The target was a shikimate kinase from an Acidobacteriota bacterium, an enzyme that phosphorylates shikimate on the route to aromatic amino acids.

Target sequence: MIPDRIFLVGFFGSGTDEVGRALADKIDRPLFSTDAVIEASARMPLAELYRKEGESSVRQRERRALVAVATGPPGVIVTGPGTFTDRGNRRTIQQSGVSVFIDASLEECLARAIERGQLRPDDESNERFTTLYEQRRPIYEEADLIVEPLGRPPEEIADEIVQRLEDRVWAEKLG

The starting minibinder, 63 residues long: SEKEIDEFVEETLDYLKKRLSPKVYEEFKNIPEMEYITRQMAKYSPEKKKEYKKGLVEIYGKR

Predicted structure:
Amino acid sequence: MIPDRIFLVGFFGSGTDEVGRALADKIDRPLFSTDAVIEASARMPLAELYRKEGESSVRQRERRALVAVATGPPGVIVTGPGTFTDRGNRRTIQQSGVSVFIDASLEECLARAIERGQLRPDDESNERFTTLYEQRRPIYEEADLIVEPLGRPPEEIADEIVQRLEDRVWAEKLG
Amino acid sequence: SEKEIDEFVEETLDYLKKRLSPKVYEEFKNIPEMEYITRQMAKYSPEKKKEYKKGLVEIYGKR
């Protein structure tokens, strides 16, 4: 029995969007992105929103987006890399569903972020990225489940998520 | 299509207006994040759309 809402969390470049799409398809549920909710409600791209309104405004909008998906339909929810770092957001997720940390390696996150144009391929940018990765990883580890990609395609990672969610329900019932 | 999406949004709002108090209905109608979520639900099966509308009444009807 799969929980109604499954929240994917992880760092920049961890592949939460790809895993989320694979998982939603596998369990035949809607897919939502909190960043997409923010951009739609703000009527602008997230980068522009940061520039015009600043980080504090973006964090407030993240909270509203999260509450909306947490009170919305059953589904798979992909969150932005900053969402799970807020204690209130972690509580909202805990109260409405199950969190899964996509624990990609630093090397994988770096490579994907550069490929996507989210990070310049220079030493200074890499150092700042690495520092933030190390600062945030312990917070993501507070998720209900931790899944390591290990270079697998998103469909295989989604298979593991489903199996572990089913096993978790059975363990709780038998315990 | 945009036309089908707009129709589902109006259908959802009409469904809620008939089942929620006027105050709660107006509060829901003015949440842009929920408008986006409703628009995304327009592409899903009739069964999922029905579950969505019923779920909204369950959540917002308790307020």

The site on the target ran from the D28–P30 loop along the L31–S33 strand to the helix bearing A36, V37, A40 and S41. Beside these lay A68 and T71 on another helix and the loop through P73. The starting binder covered this largely nonpolar patch with its third and fourth helices and the loop between them. All structures and binding outcomes described here were computational predictions, with nothing measured in the laboratory.

## Design 1: Y44→V

The short version for Y44→V was better predicted binding than the starting design. The binder's loop tyrosine had rested on target P30 and hydrogen-bonded to the L31 backbone. Valine gave up that bond but touched both R29 and P30. Binder Y36 and Q40 also reached target F32, and Y36 gained a hydrogen bond to the target's S33 backbone. The smaller residue may have let the third helix settle closer to the strand. This became the current lead.

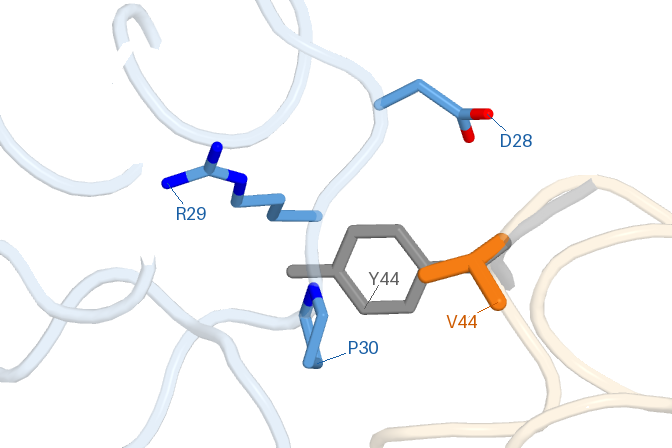
Y44→V beside target D28, R29 and P30, with the old binder laid onto the new pose; the old side chain is gray, the new one orange and the target's residues blue. Here and below, any dashes link polar atoms that lie close in one sampled model; the description keeps to bonds found in a majority of the models.

## Design 2: Y36→G

It was through Y36→G that the lead was modified, and its predicted affinity fell steeply. The tyrosine had lain against target F32, A36 and V37 while bonding to the S33 backbone. Glycine offers no side chain for either job and tends to loosen helices. The variant could not be placed reliably and was dropped.

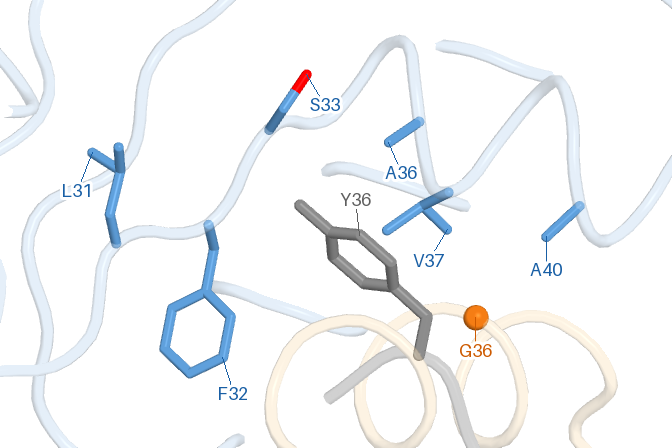
Y36→G with target L31, F32, S33, A36, V37 and A40.

## Design 3: K48→L

Here is what K48→L did to the binder: it lowered predicted affinity. The lysine had formed a salt bridge with target D28 and hydrogen bonds to the I27 and D28 backbone. Leucine only grazed D28, and binder V44 lost touch with target R29. This edge of the site seemed to need a polar partner, and lysine stayed.

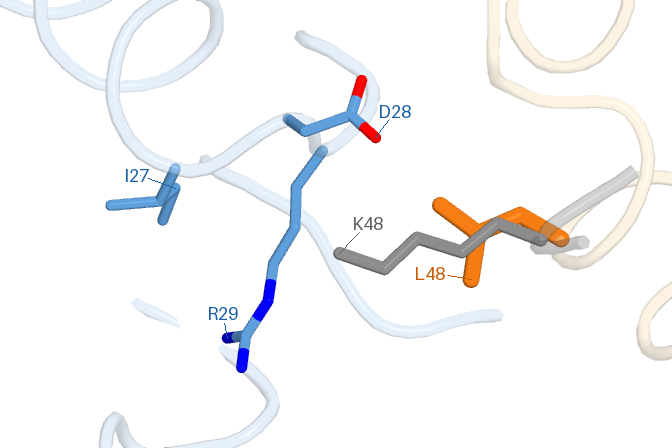
K48→L near target I27, D28 and R29.

## Design 4: Y36→N/Q40→F/M41→W

With Y36→N/Q40→F/M41→W in place, the target was predicted to be engaged far worse than by the current lead. The original residues had together covered target P30, F32, A36, V37 and P73. Shrinking one while enlarging the others plausibly spoiled that fit, but no dependable pose emerged and no single substitution could be blamed. None was kept.

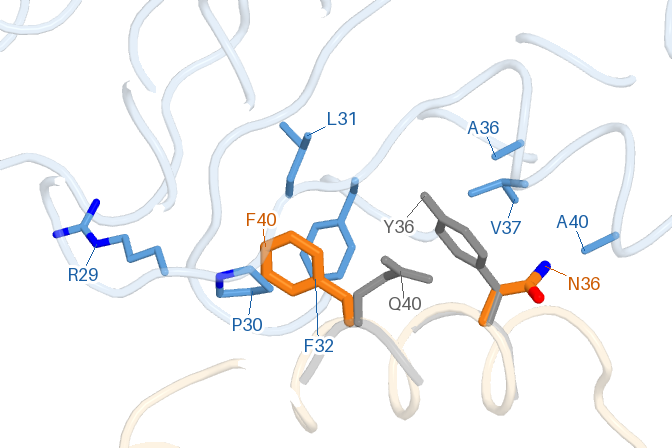
Y36→N and Q40→F laid onto the earlier pose, with target R29–F32, A36, V37 and A40.

## Design 5: I37→T

For I37→T, the short version was much worse predicted binding. Binder I37 had sat between target F32 and P73. Threonine keeps the branched shape but is shorter and carries a hydroxyl, probably a poor match for those nonpolar rings. The binding position became uncertain, and isoleucine was retained.

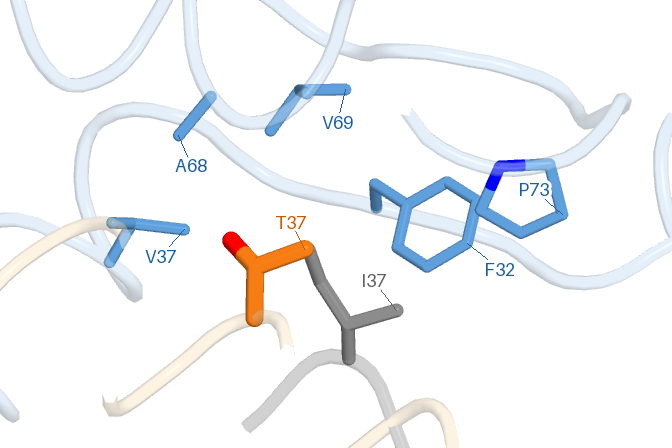
I37→T among target F32, V37, A68, V69 and P73.

## Design 6: I37→S

The binder was next modified through I37→S, and its computed affinity dropped sharply. Serine supplies even less hydrocarbon than threonine for the space between target F32 and P73, and again no trustworthy complex resulted. Both designs suggested a need for hydrophobic bulk here, so the lead was unchanged.

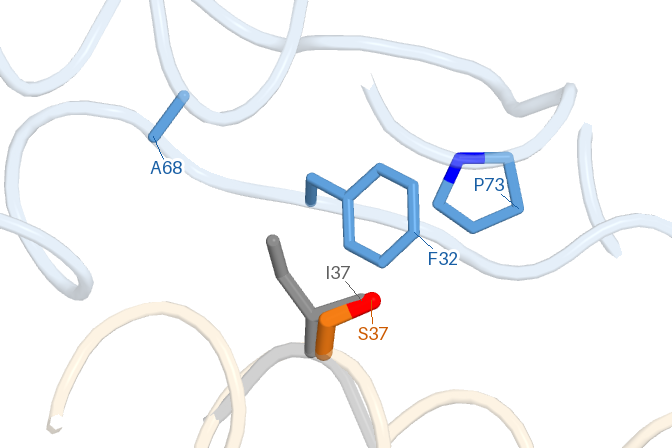
I37→S laid onto the earlier pose, with target F32, A68 and P73.

## Design 7: E33→K/I37→M/Q40→M

What E33→K/I37→M/Q40→M did was lower predicted affinity greatly. The binder adopted a different pose. Its residue 33 left target V37, S41 and A68 for a salt bridge with D35. Binder M37 lay along target L31–S33 without reaching P73, and binder M40 met target R21 and L31. The new contacts apparently did not make up for the old arrangement, and the set was discarded with its individual effects unresolved.

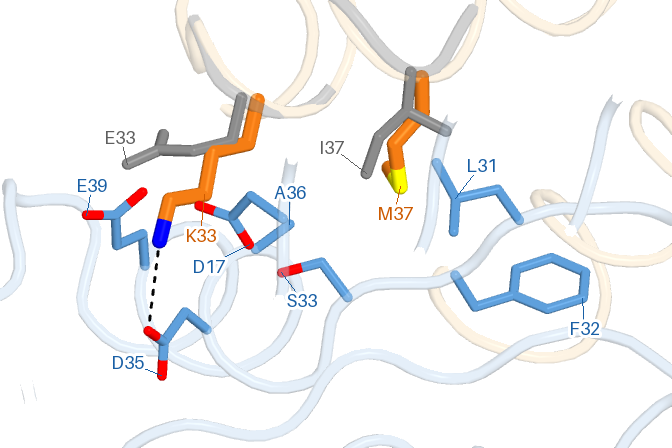
E33→K and I37→M, with the old binder laid onto the new pose, near target D17, L31–S33, D35, A36 and E39.

## Design 8: I31→A/E51→S/I59→K

Carrying I31→A/E51→S/I59→K, the binder was predicted to engage the target better than the current lead did. Binder positions 31 and 51 made no lasting contact before or after. Position 59, also out of steady contact in the lead, now hydrogen-bonded to target T71, including its backbone. Binder P32 met target A40, while binder E33 traded V37 and A68 for a hydrogen bond to target S41. The lysine offered the most visible explanation, but its contribution was not isolated. All three substitutions were carried forward.

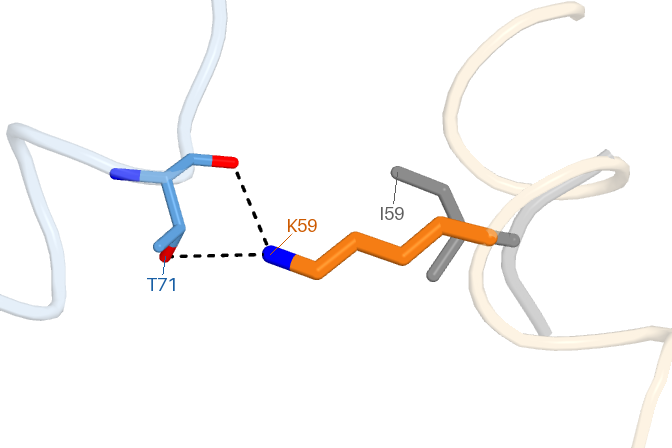
I59→K beside target T71.

## Design 9: K59→T

In short, K59→T was expected to give better binding. Threonine surrendered the hydrogen bonds to target T71 and nestled against G72. Elsewhere, binder Q40 gained a hydrogen bond to the target's L31 backbone, V44 reached target D28, and Y52 reached target P30. Binder K48 lost its D28 salt bridge and I27 bond, but also its unfavorable closeness to the positive charge of target R29. The shorter side chain may have allowed a better overall seating. This became the current lead.

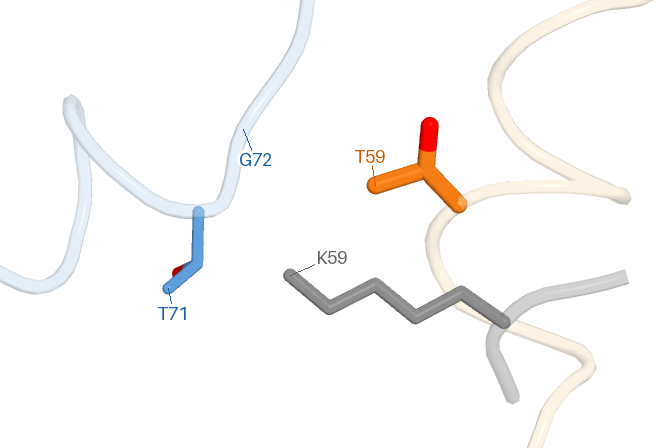
K59→T beside target T71 and G72.

## Design 10: Y36→F

When the lead was modified through Y36→F, its modelled affinity fell a long way. Phenylalanine still touched target A36 and V37, but lost F32 and the S33 backbone bond and met A40 instead. The pose shifted, and binder Q40 lost its bond to target L31. Since only a hydroxyl had been removed, that group probably held the ring against the strand. Tyrosine stayed.

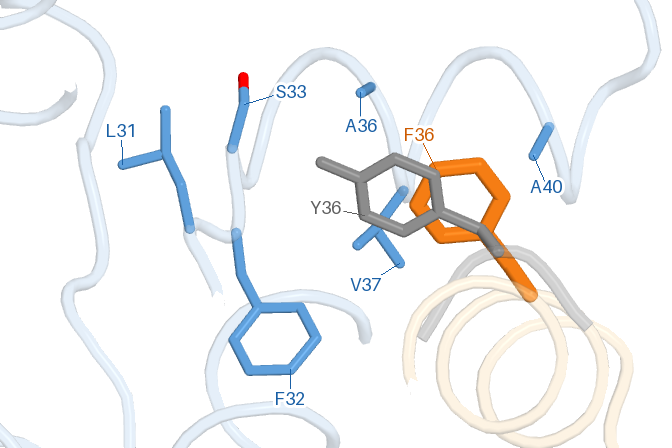
Y36→F with target L31–S33, A36, V37 and A40.

## Design 11: V44→Q

Here the substitution was V44→Q, and it lowered predicted affinity substantially. Valine had spanned target D28, R29 and P30, whereas glutamine touched only P30. The hydrogen bonds from binder Q40 to the target's L31 backbone and from the binder's S45 backbone to target D28 also disappeared. Like the original tyrosine, glutamine may have been too long for the two loops to sit closely. Valine was kept.

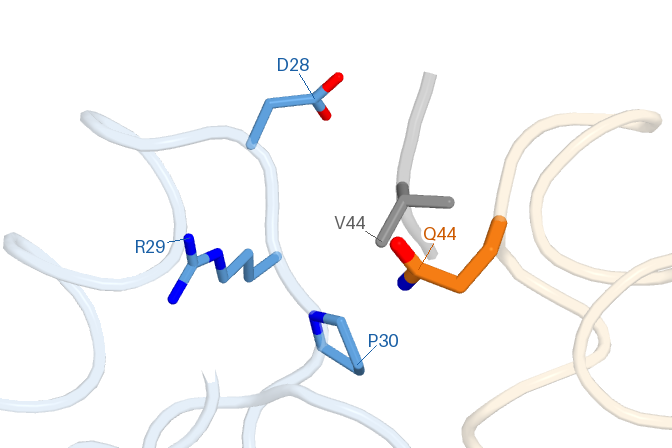
V44→Q against target D28, R29 and P30.

## Design 12: Q40→L

With Q40→L in place, modelled engagement of the target was far worse than the current lead's. Glutamine had both leaned on target F32 and hydrogen-bonded to the L31 backbone. Leucine could in principle supply the packing but has no amide for the bond, a likely reason that no convincing pose was found. It was not adopted.

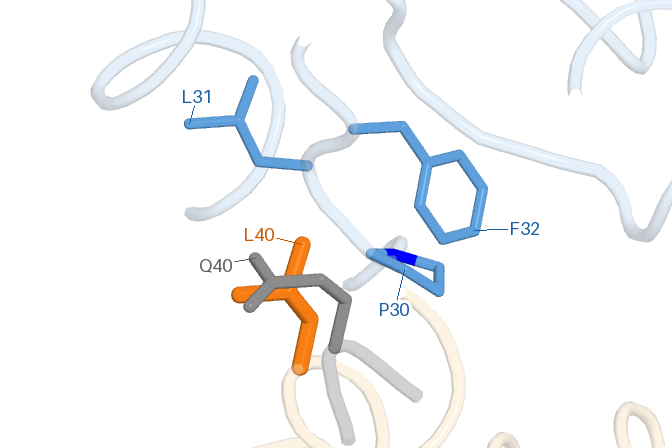
Q40→L laid onto the earlier pose, with target P30, L31 and F32.

## Design 13: Q40→L/T59→H/Y60→H

The short version for Q40→L/T59→H/Y60→H was that binding was predicted to be much weaker. Besides the glutamine, this replaced binder T59, which met target G72, and Y60, which only brushed T71–P73. The binder's placement was again unreliable. Q40→L had done comparable damage alone, so the histidines could be judged only as not rescuing it. The lead stood.

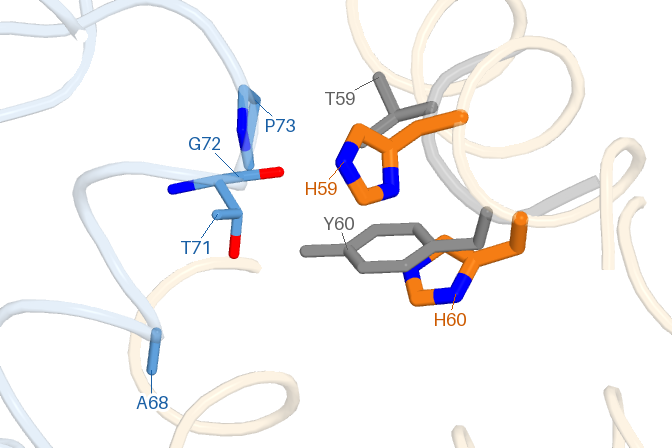
T59→H and Y60→H laid onto the earlier pose, with target A68, T71, G72 and P73.

## Design 14: P32→A

Modified through P32→A, the binder saw its expected affinity fall markedly. Proline had rested against target A40, while alanine touched S41. Binder K48 regained its salt bridge with target D28, but Q40 lost its bond to target L31, and V44 and the S45 backbone lost their D28 contacts. Proline's rigidity at the start of the third helix may have helped align the whole face, and it was retained.

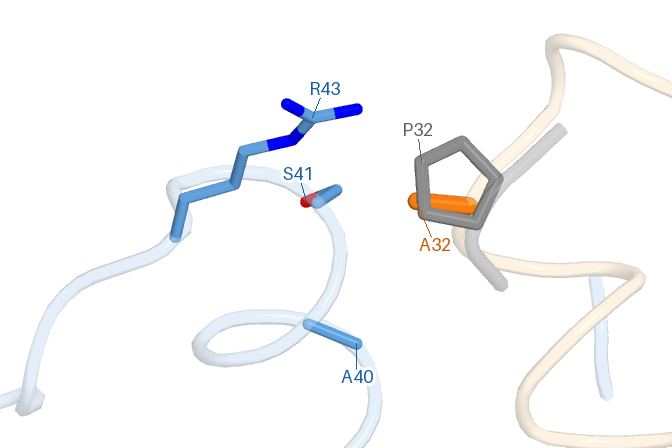
P32→A near target A40, S41 and R43.

## Design 15: E33→Y/K48→H/Y60→H

The effect of E33→Y/K48→H/Y60→H was to lower predicted affinity by a wide margin. Binder E33 had only skimmed target V37, A40 and S41, and tyrosine reached A68. Binder H48 kept the backbone bond to target D28 and added another hydrogen bond to that residue, while H60 had no stable contact. However, binder P32, Q40 and V44 lost their respective links to target A40, L31 and D28. Those losses may have outweighed the gains, and the combination was dropped.

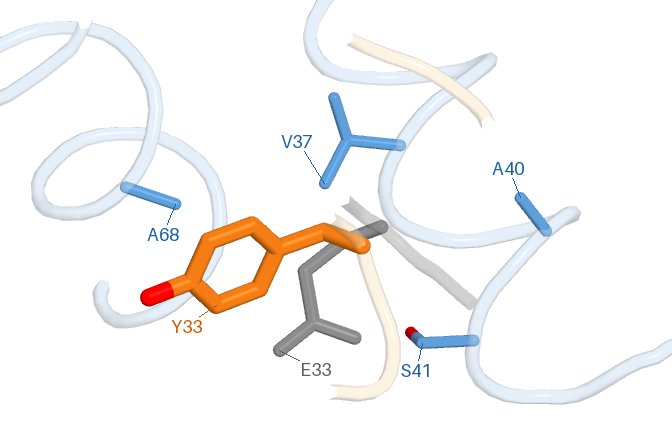
E33→Y with target V37, A40, S41 and A68.

## Design 16: Y36→I

With Y36→I in place, the binder was expected to engage the target far less well than the current lead. Isoleucine is hydrophobic, but lacks both the ring that covered target F32, A36 and V37 and a hydroxyl to reach the S33 backbone. Its pose could not be established, which suggested that nonpolar character alone was insufficient. Tyrosine remained.

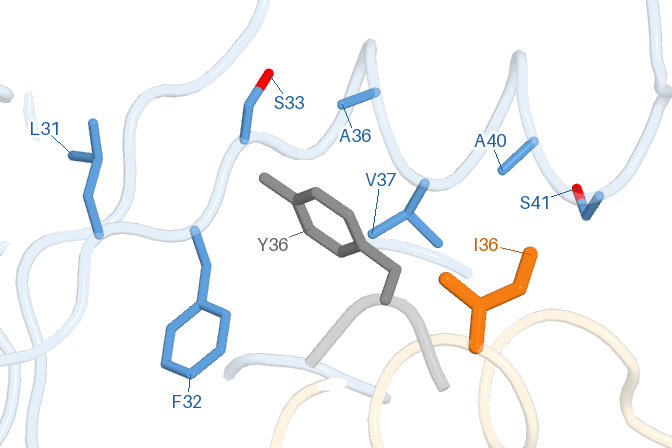
Y36→I with target L31–S33, A36, V37, A40 and S41.

## Design 17: E33→Y

The short version for E33→Y alone was worse predicted binding. Tyrosine made fuller contact with target V37 and A68 than glutamate had, but binder P32 came away from target A40, perhaps levered off by the ring. The decline was smaller than in design 15, suggesting that one or both histidines had added to that loss. Glutamate was kept.

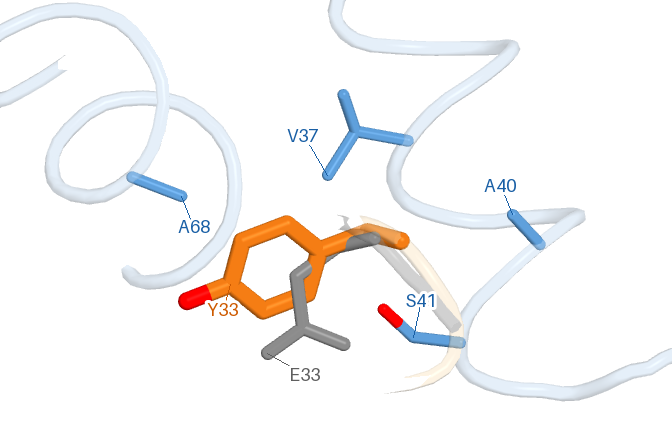
E33→Y alone, beside target V37, A40, S41 and A68.

## What the predictions favored

The best overall was design 9, which differed from the start by I31→A/Y44→V/E51→S/I59→T. It had a confidently modelled interface and was predicted to bind far better than the starting design.

Final sequence: SEKEIDEFVEETLDYLKKRLSPKVYEEFKNAPEMEYITRQMAKVSPEKKKSYKKGLVETYGKR

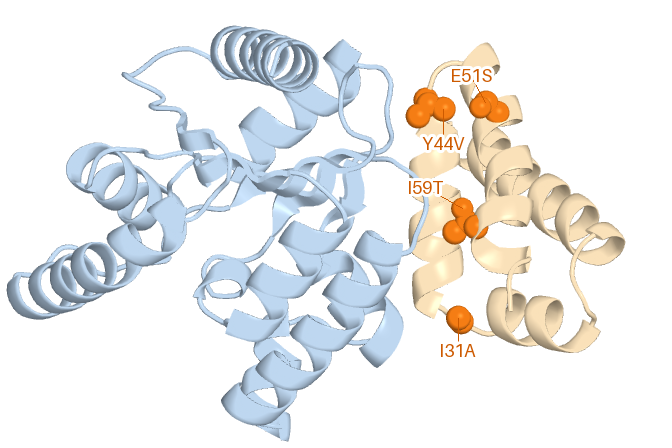
The whole final complex, with the target pale blue, the binder pale orange and the side chains that differ from the start as orange spheres.

The predictions favored a binder that covered target F32 while hydrogen-bonding to the backbone on either side of it. That called for tyrosine at binder position 36, bonding to S33, and glutamine at 40, bonding to L31. Hydrophobic isoleucine at 37 bridged target F32 and P73. Binder M41 and Y52 also covered target P30 and P73, though neither was tested alone.

At the edges, the preference was for proline at binder position 32 against target A40, compact valine at 44 against the D28–P30 loop, a hydrogen-bonding residue such as lysine at 48 facing D28, and small threonine at 59 beside G72.

The changes to avoid were replacing Y36, even with phenylalanine, putting small polar residues at 37 or leucine at 40 or 48, swapping P32 for alanine, lengthening residue 44, and placing tyrosine at 33. An added salt bridge or patch of packing was not enough to raise predicted affinity when it came at the cost of the bonds to the target's strand.